Interviewer: The target is a thioredoxin domain-containing protein from the Parcubacteria group, and the binder is a nanobody. Residues are numbered sequentially along each chain.
Target sequence: MTIMKIIKFTALWCADCIVMRKTWVEISETFPQLEIEEYDFDEHEDVLKNYDVKKVPLTIFLDAEGNEVLRLEGMQNKKDLMEIIEQNLK
Starting nanobody sequence: QVQLVESGGGLVQAGGSLRLSCAASGATSGLLNMTWFRQAPGKEREFVAAVLVSSGSTTYLPSVKGRFTISRDNAKNTVYLQMSSLKPEDTAVYYCGGLVYDESGEIPFQQYWGQGTQVTVSS

Designer: Every structure and every verdict here comes from a prediction model's view of the interface; none of it is a laboratory measurement.

Interviewer: The first candidate is Leu52Ile + Ile107Arg. What do the old residues touch?

Designer: Leu52, in CDR2, packs against the target's Glu29 and Pro32, where a helix gives way to a loop. Ile107, in CDR3, packs on Glu38 in a target strand. The candidate is superior by the score and becomes the parent. Ile52 keeps both of leucine's contacts, while the Arg107 side chain hydrogen-bonds to the backbone of Glu38. Arginine's polarity may help beside this acidic strand, but the two substitutions are not separated.

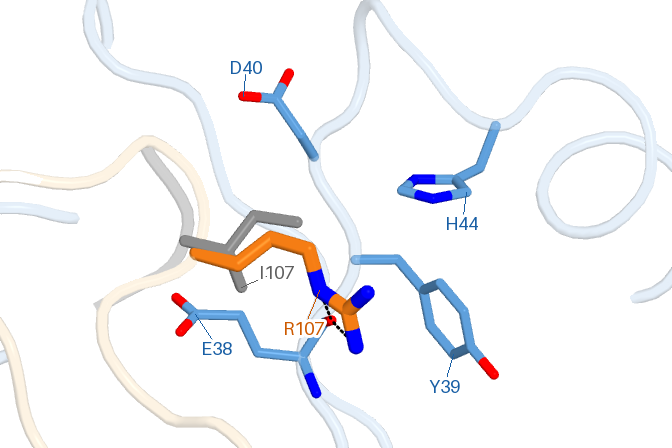
Ile107Arg near the target's Glu38, Tyr39, Asp40 and His44, with the old side chain in gray, the new one in orange and the target's residues in blue. Here and below, any dashes link polar atoms that lie close in one sampled model; only those that persist from model to model count as bonds in the text.

Interviewer: Next, Arg107Val, which gives up that side-chain hydrogen bond to Glu38.

Designer: The prediction is essentially level, so Arg107 stays in the parent. Val107 packs on the target's Glu38 instead, and the binder's Phe37 picks up packing on Gln33. Modest greasy contact probably makes up for the lost polar one.

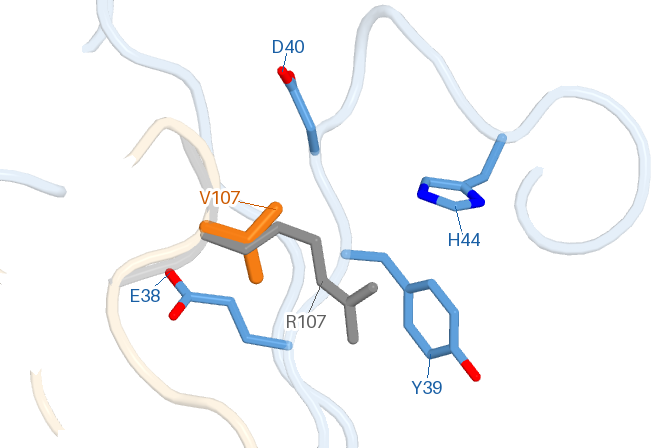
Arg107Val beside the target's Glu38, Tyr39 and Asp40.

Interviewer: And Arg107Met, a longer greasy chain at the same CDR3 position?

Designer: Again there is no real change by the score, and the parent stands. Met107 spreads over the target's Glu38, Tyr39 and Asp40, still without arginine's hydrogen bond. Position 107 seems to accept quite different side chains, which suggests that a charge is not essential there.

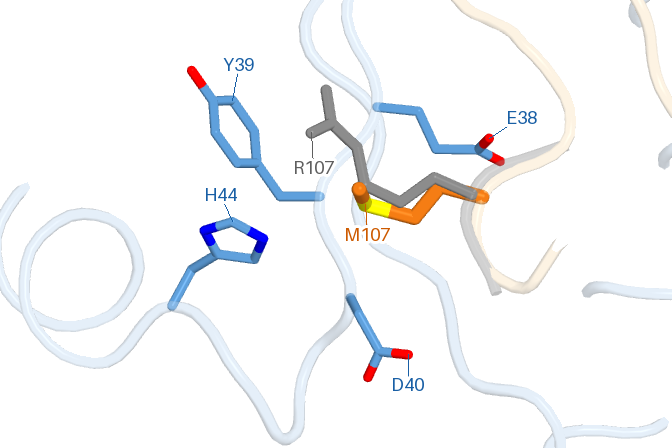
Arg107Met beside the target's Glu38, Tyr39 and Asp40.

Interviewer: One residue along is Pro108Leu. What does the proline do?

Designer: It packs on the target's Arg21, in a helix, and on Glu38. Replacing it brings a predicted gain, and Leu108 joins the parent. Leucine itself packs only on Glu38, but its neighbors change: the binder's Leu99 and Phe109 now pack on the target's Ile36, and Phe109 forms a backbone-to-backbone hydrogen bond with Glu38. Proline is rigid, so its removal may let CDR3 settle better against the strand.

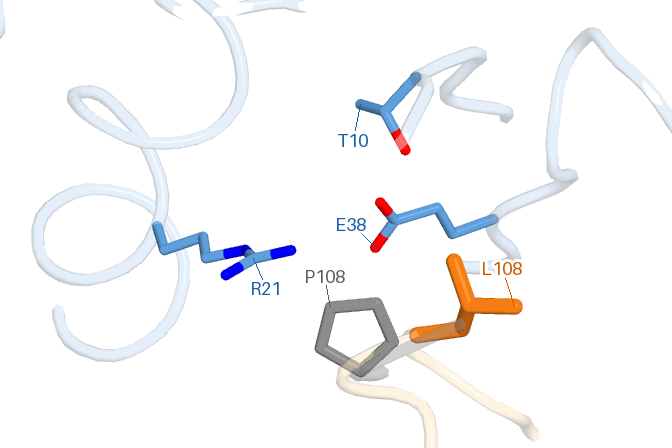
Pro108Leu near the target's Thr10, Arg21 and Glu38.

Interviewer: Back in CDR2, the candidate is Ile52Arg, at the spot facing Glu29 and Pro32.

Designer: This one is a large predicted loss, and Ile52 stays. The model no longer places the binder with any confidence, so there are no new contacts to interpret. Opposite charge to Glu29 evidently isn't enough; arginine's length and charge may simply suit this spot badly.

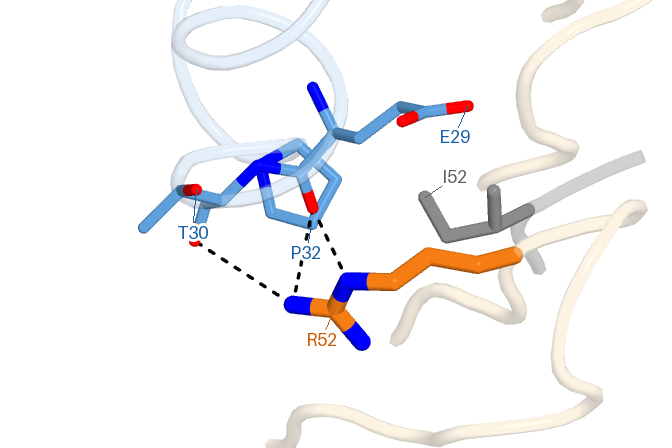
Ile52Arg near the target's Glu29, Thr30 and Pro32.

Interviewer: Now a CDR3 pair, Leu108Pro + Phe109Ile.

Designer: Leu108 packs on the target's Glu38. Phe109 does far more: it packs on Lys8, Trp24, Val25, Ile36 and Glu38, and its backbone hydrogen-bonds with Glu38. The candidate is inferior by a wide margin, and the parent keeps both residues. Pro108 still packs on Glu38, but Ile109 retains only a backbone hydrogen bond there, and Leu99 loses Ile36. Isoleucine's smaller, non-aromatic side chain probably fills the site poorly, though proline may share the blame.

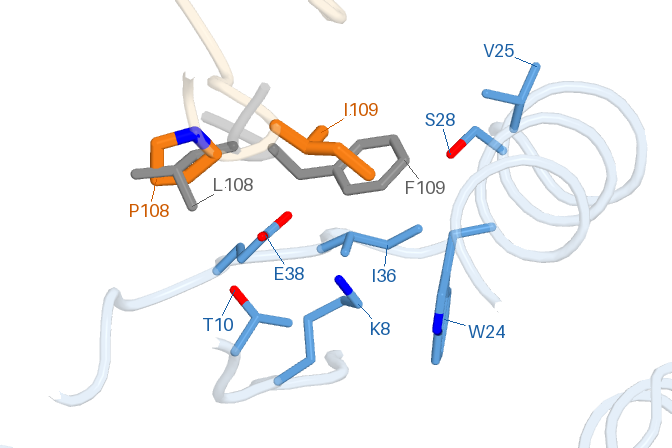
Leu108Pro and Phe109Ile among the target's Lys8, Trp24, Val25, Ile36 and Glu38.

Interviewer: Arg107Ile + Leu108Arg moves the arginine along by one.

Designer: In the current parent, Arg107 lies against the target's Arg21, a like charge, while Leu108 packs on Glu38. The move is a predicted loss, and the parent is unchanged. Ile107 packs on Tyr39. Arg108 gains a hydrogen bond to Thr10 and salt bridges with Glu38 and Asp40, yet it also sits close to Arg21. That repulsion may offset some of the benefit, but the contacts don't fully explain the result.

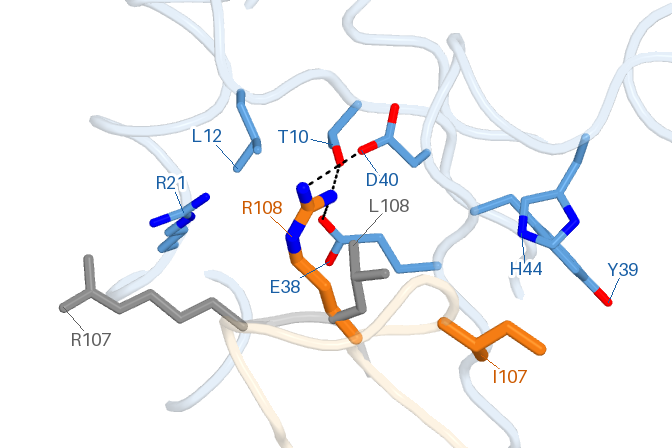
Arg107Ile and Leu108Arg near the target's Thr10, Arg21, Glu38, Tyr39 and Asp40.

Interviewer: What about Ile52Val + Leu108Tyr, changing the CDR2 contact with Glu29 and Pro32 and the CDR3 contact with Glu38?

Designer: The two designs come out about equal, so nothing is carried forward. Val52 and Tyr108 each keep the packing of the residue they replace, although Phe109 loses its backbone-to-backbone hydrogen bond with Glu38. The likely reading is that both sites accept another side chain that can still pack.

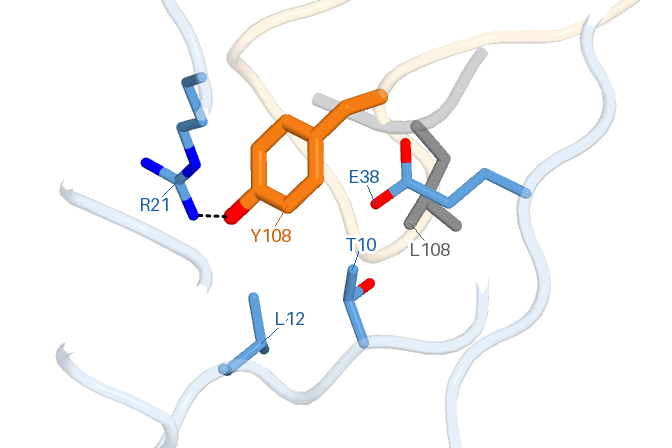
Leu108Tyr near the target's Thr10, Leu12, Arg21 and Glu38.

Interviewer: Phe109Tyr + Gln111Leu comes next, both in CDR3.

Designer: Phe109 has the broad packing already described, and Gln111 only grazes the target's Glu35, Ile36 and Glu37. The score drops severely and the parent stays put. No reliable placement survives, so neither substitution can be singled out. Tyrosine's added hydroxyl may be unwelcome in a largely greasy site.

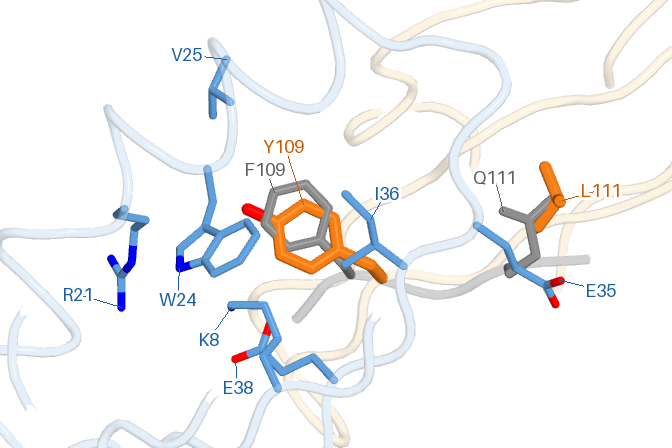
Phe109Tyr and Gln111Leu near the target's Lys8, Trp24, Val25, Glu35, Ile36 and Glu38.

Interviewer: And Ile52Leu + Phe109Ile?

Designer: Ile52 packs on the target's Glu29 and Pro32, and Phe109 fills its site around Trp24 and Ile36. Together the substitutions cost the design heavily in the prediction, and both are dropped. The modelled pose is not trustworthy. Since the starting design carries Leu52 with the same packing, the loss of phenylalanine's aromatic bulk is the likelier cause, but that remains an inference.

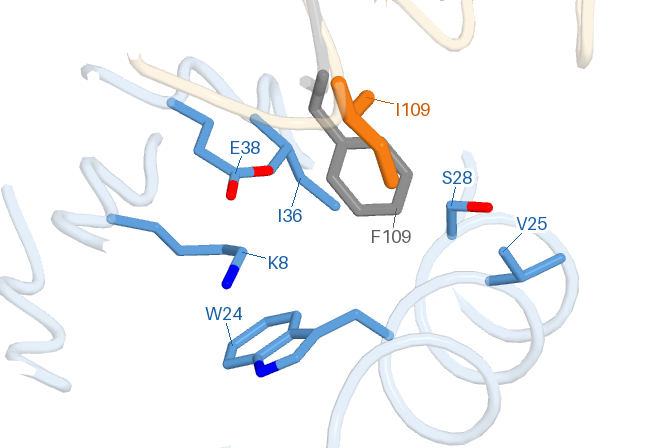
Phe109Ile laid onto the earlier design's pose, near the target's Lys8, Trp24, Val25, Ser28, Ile36 and Glu38.

Interviewer: Then Arg107Leu + Phe109Tyr, which removes the arginine beside Arg21 and revisits the aromatic position.

Designer: It is far inferior by the score, and the parent holds. Again no dependable pose remains to show what either new residue touches. Position 107 tolerates valine and methionine, so suspicion leans toward Tyr109 and its extra polarity, without proof.

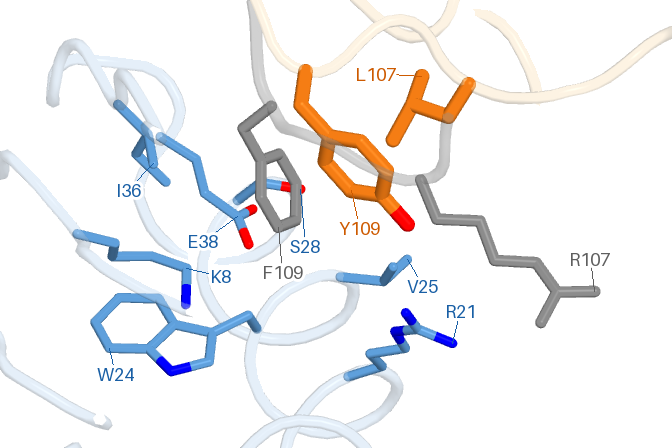
Arg107Leu and Phe109Tyr laid onto the earlier design's pose, near the target's Lys8, Arg21, Trp24, Val25, Ile36 and Glu38.

Interviewer: Asn33Arg + Arg107Ile pairs CDR1 with CDR3. What is there beforehand?

Designer: The Asn33 side chain hydrogen-bonds to the backbone of the target's Ser28, and Arg107 packs on Arg21 despite the like charge. The pair gives a predicted gain and becomes the parent. The Arg33 side chain now hydrogen-bonds to the backbone of Ser28, Phe31, Pro32 and Leu34, and packs on Pro32. Ile107 has no lasting contact. Arginine's longer, polar side chain plausibly explains the added reach, though relief of the charge clash at 107 could contribute.

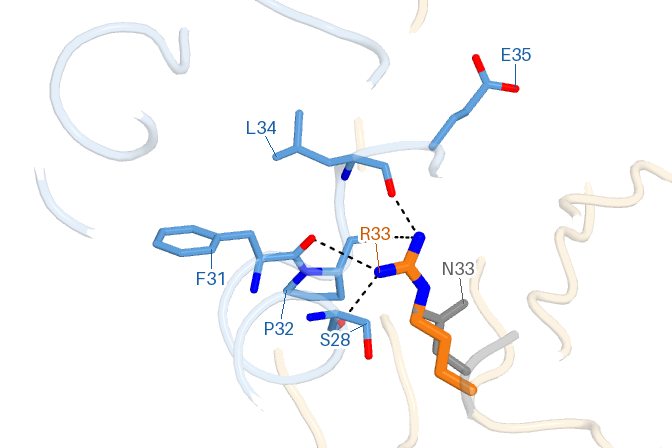
Asn33Arg near the target's Ser28, Phe31, Pro32, Leu34 and Glu35.

Interviewer: With that parent, the candidate is Ile52Tyr + Gln111His.

Designer: Ile52 now packs only on the target's Glu29. Gln111 packs on Glu35, and its backbone hydrogen-bonds to Glu37. The outcome is a steep predicted loss, so both old residues remain. The binding pose becomes unreliable, leaving the cause unresolved; tyrosine's bulk at 52 is one plausible problem.

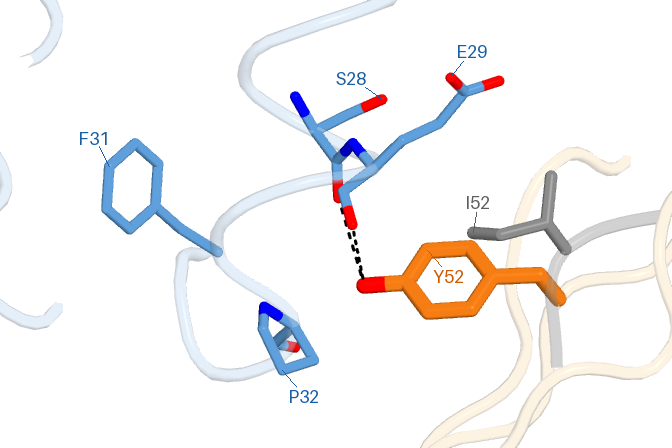
Ile52Tyr near the target's Ser28, Glu29, Phe31 and Pro32.

Interviewer: Thr35Ile + Leu99Glu?

Designer: Thr35, in CDR1, has only slight contact with the target's Pro32, while Leu99, in CDR3, packs on Ile36. The score falls dramatically, and the parent does not change. The model offers no firm placement. Glutamate puts a negative charge where leucine met a greasy residue, next to the acidic Glu35 and Glu37, which is a likely fault, but Ile35 is not cleared.

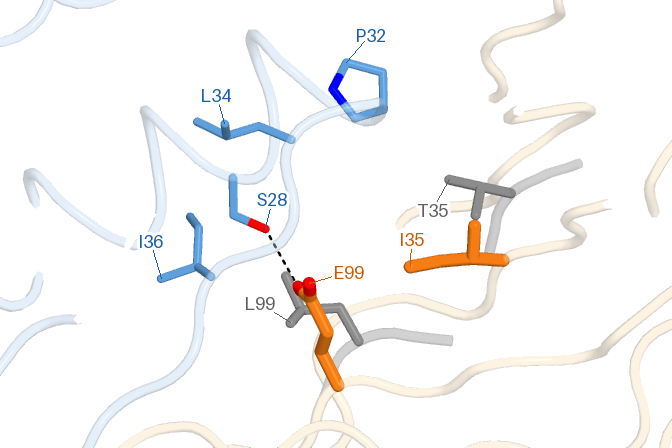
Thr35Ile and Leu99Glu near the target's Ser28, Pro32, Leu34 and Ile36.

Interviewer: A milder change at 99 arrives with a larger residue nearby: Leu99Val + Gly105Leu.

Designer: Leu99 packs on the target's Ile36; Gly105 makes only marginal contact with Leu12 and Arg21. The candidate is inferior by the score, so neither substitution stays. Val99 and Leu105 both lack steady target contacts. The binder's Glu103 also trades its salt bridge with Lys22 for one with Arg21. Valine is probably too short to keep the Ile36 contact, though Leu105 may also disturb the loop.

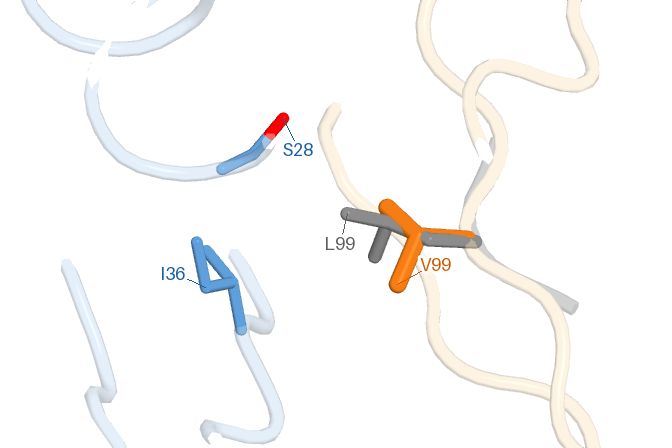
Leu99Val near the target's Ser28 and Ile36.

Interviewer: Leu32His + Leu108Val touches CDR1 and CDR3 together.

Designer: Leu32 skims the target's Val25, Ser28 and Glu29, while Leu108 packs on Glu38, Tyr39 and Asp40. The prediction is much worse, and the parent keeps both leucines. His32 gains a hydrogen bond to Ser28 and packs on Glu29, but Val108 loses steady contact. Elsewhere, Leu99 comes off Ile36 and Tyr101 off Val25. Valine's smaller size may account for part of this; the pair leaves the shares unknown.

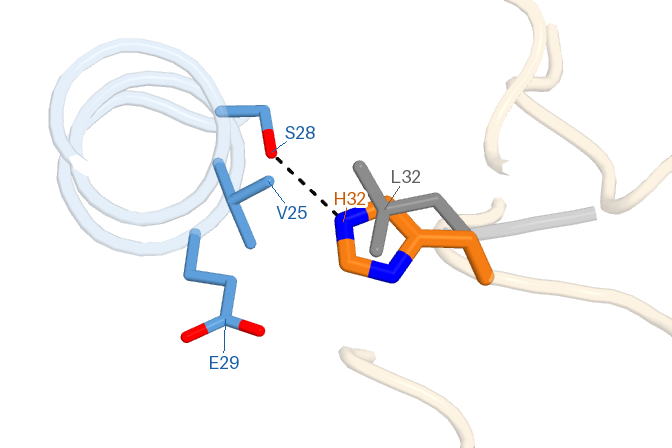
Leu32His near the target's Val25, Ser28 and Glu29.

Interviewer: How about Glu103Gly + Phe109Leu?

Designer: Glu103 packs on the target's Val25, forms a salt bridge with Lys22, and hydrogen-bonds to Arg21 through its backbone. Phe109 packs on Lys8, Trp24, Ser28, Ile36, Glu37 and Glu38, with backbone hydrogen bonds to Glu38. Changing both is heavily unfavorable by the score, and the parent remains. Gly103 makes no steady contact, and Leu109 keeps just one backbone hydrogen bond to Glu38. Leucine likely can't replace the aromatic ring's packing, but the missing glutamate side chain may matter too.

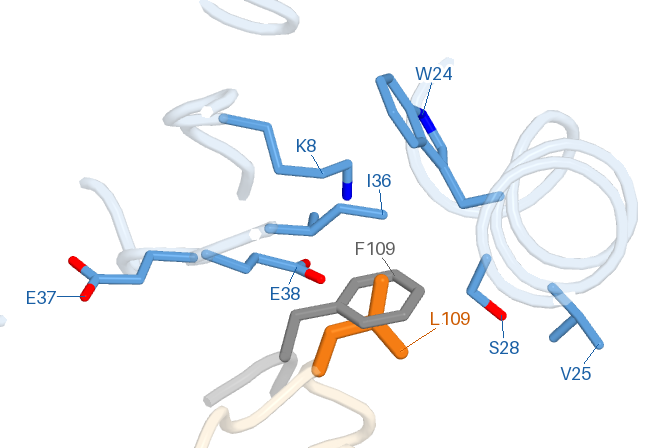
Phe109Leu near the target's Lys8, Trp24, Val25, Ser28, Ile36, Glu37 and Glu38.

Interviewer: Arg33Tyr + Leu99Phe puts two aromatics in.

Designer: Arg33 holds the backbone of the target's Ser28, Phe31, Pro32 and Leu34, and Leu99 packs on Ile36. The candidate falls far behind the parent, which is retained. Tyr33 packs on Ser28 and Pro32 but makes none of arginine's hydrogen bonds. Phe99 packs on Ser28 and Ile36. Losing arginine's polar contacts is a reasonable explanation, although phenylalanine's extra bulk cannot be excluded.

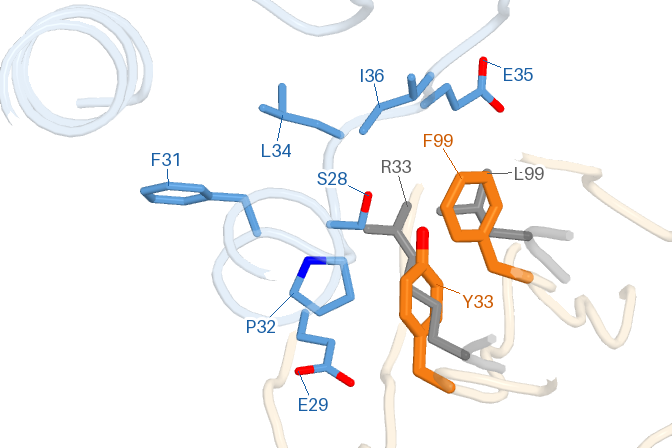
Arg33Tyr and Leu99Phe near the target's Ser28, Pro32, Leu34 and Ile36.

Interviewer: And Leu32Pro + Glu103Leu, with Leu32 at the edge of the helix and Glu103 bridging to Lys22?

Designer: The score barely distinguishes it from the parent, which stands. Pro32 has no lasting contact. Leu103 packs on the target's Lys22 and Val25, replacing the salt bridge with greasy contact, and the binder's Tyr101 gains a hydrogen bond to Glu29. Those contacts may compensate for what is lost.

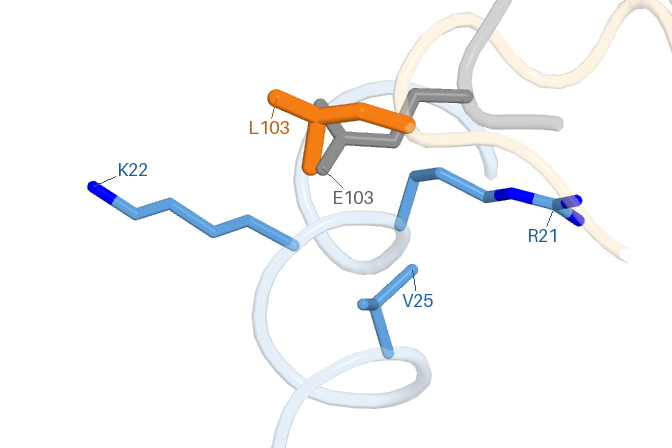
Glu103Leu near the target's Arg21, Lys22 and Val25.

Interviewer: Which design finishes as the overall best?

Designer: The Asn33Arg + Arg107Ile candidate. Relative to the start it carries Asn33Arg, Leu52Ile and Pro108Leu; position 107 is back to its original isoleucine. It is predicted to be far better than the start, with a confident modelled interface.
Final nanobody sequence: QVQLVESGGGLVQAGGSLRLSCAASGATSGLLRMTWFRQAPGKEREFVAAVIVSSGSTTYLPSVKGRFTISRDNAKNTVYLQMSSLKPEDTAVYYCGGLVYDESGEILFQQYWGQGTQVTVSS

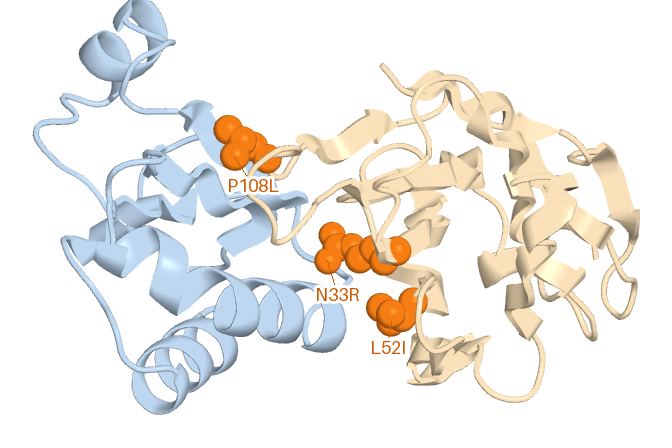
The whole complex, with the target in pale blue, the binder in pale orange, and the side chains that differ from the start as orange spheres.

Interviewer: So what does this target want from a binder?

Designer: The predictions favor a large aromatic at 109, specifically phenylalanine, set among Lys8, Trp24 and Ile36 and backed by backbone hydrogen bonds to Glu38. Isoleucine, leucine and tyrosine there all accompany large losses, always alongside another substitution. At 33, a long polar side chain such as arginine looks best for reaching the backbone around Pro32; tyrosine appears in a poor pair.

Position 52 favors a compact greasy residue: isoleucine works, and valine holds level in its pair. Arginine alone fails badly in the prediction, and tyrosine is suspect. Leucine serves in the start, but its later test is clouded by the change at 109. Position 99 favors leucine against Ile36; valine, phenylalanine and glutamate all occur in losing pairs. At 108, leucine beats proline directly, tyrosine seems tolerable, and arginine and valine are doubtful.

Positions 107 and 103 look more forgiving, since each accepts a greasy residue in place of a charged one without a clear predicted cost. The broader caution is that a new salt bridge or hydrogen bond does not guarantee a better score here. The predictions favor protecting the packing around Phe109 and Leu99 first, then adding polar reach toward the Pro32 loop.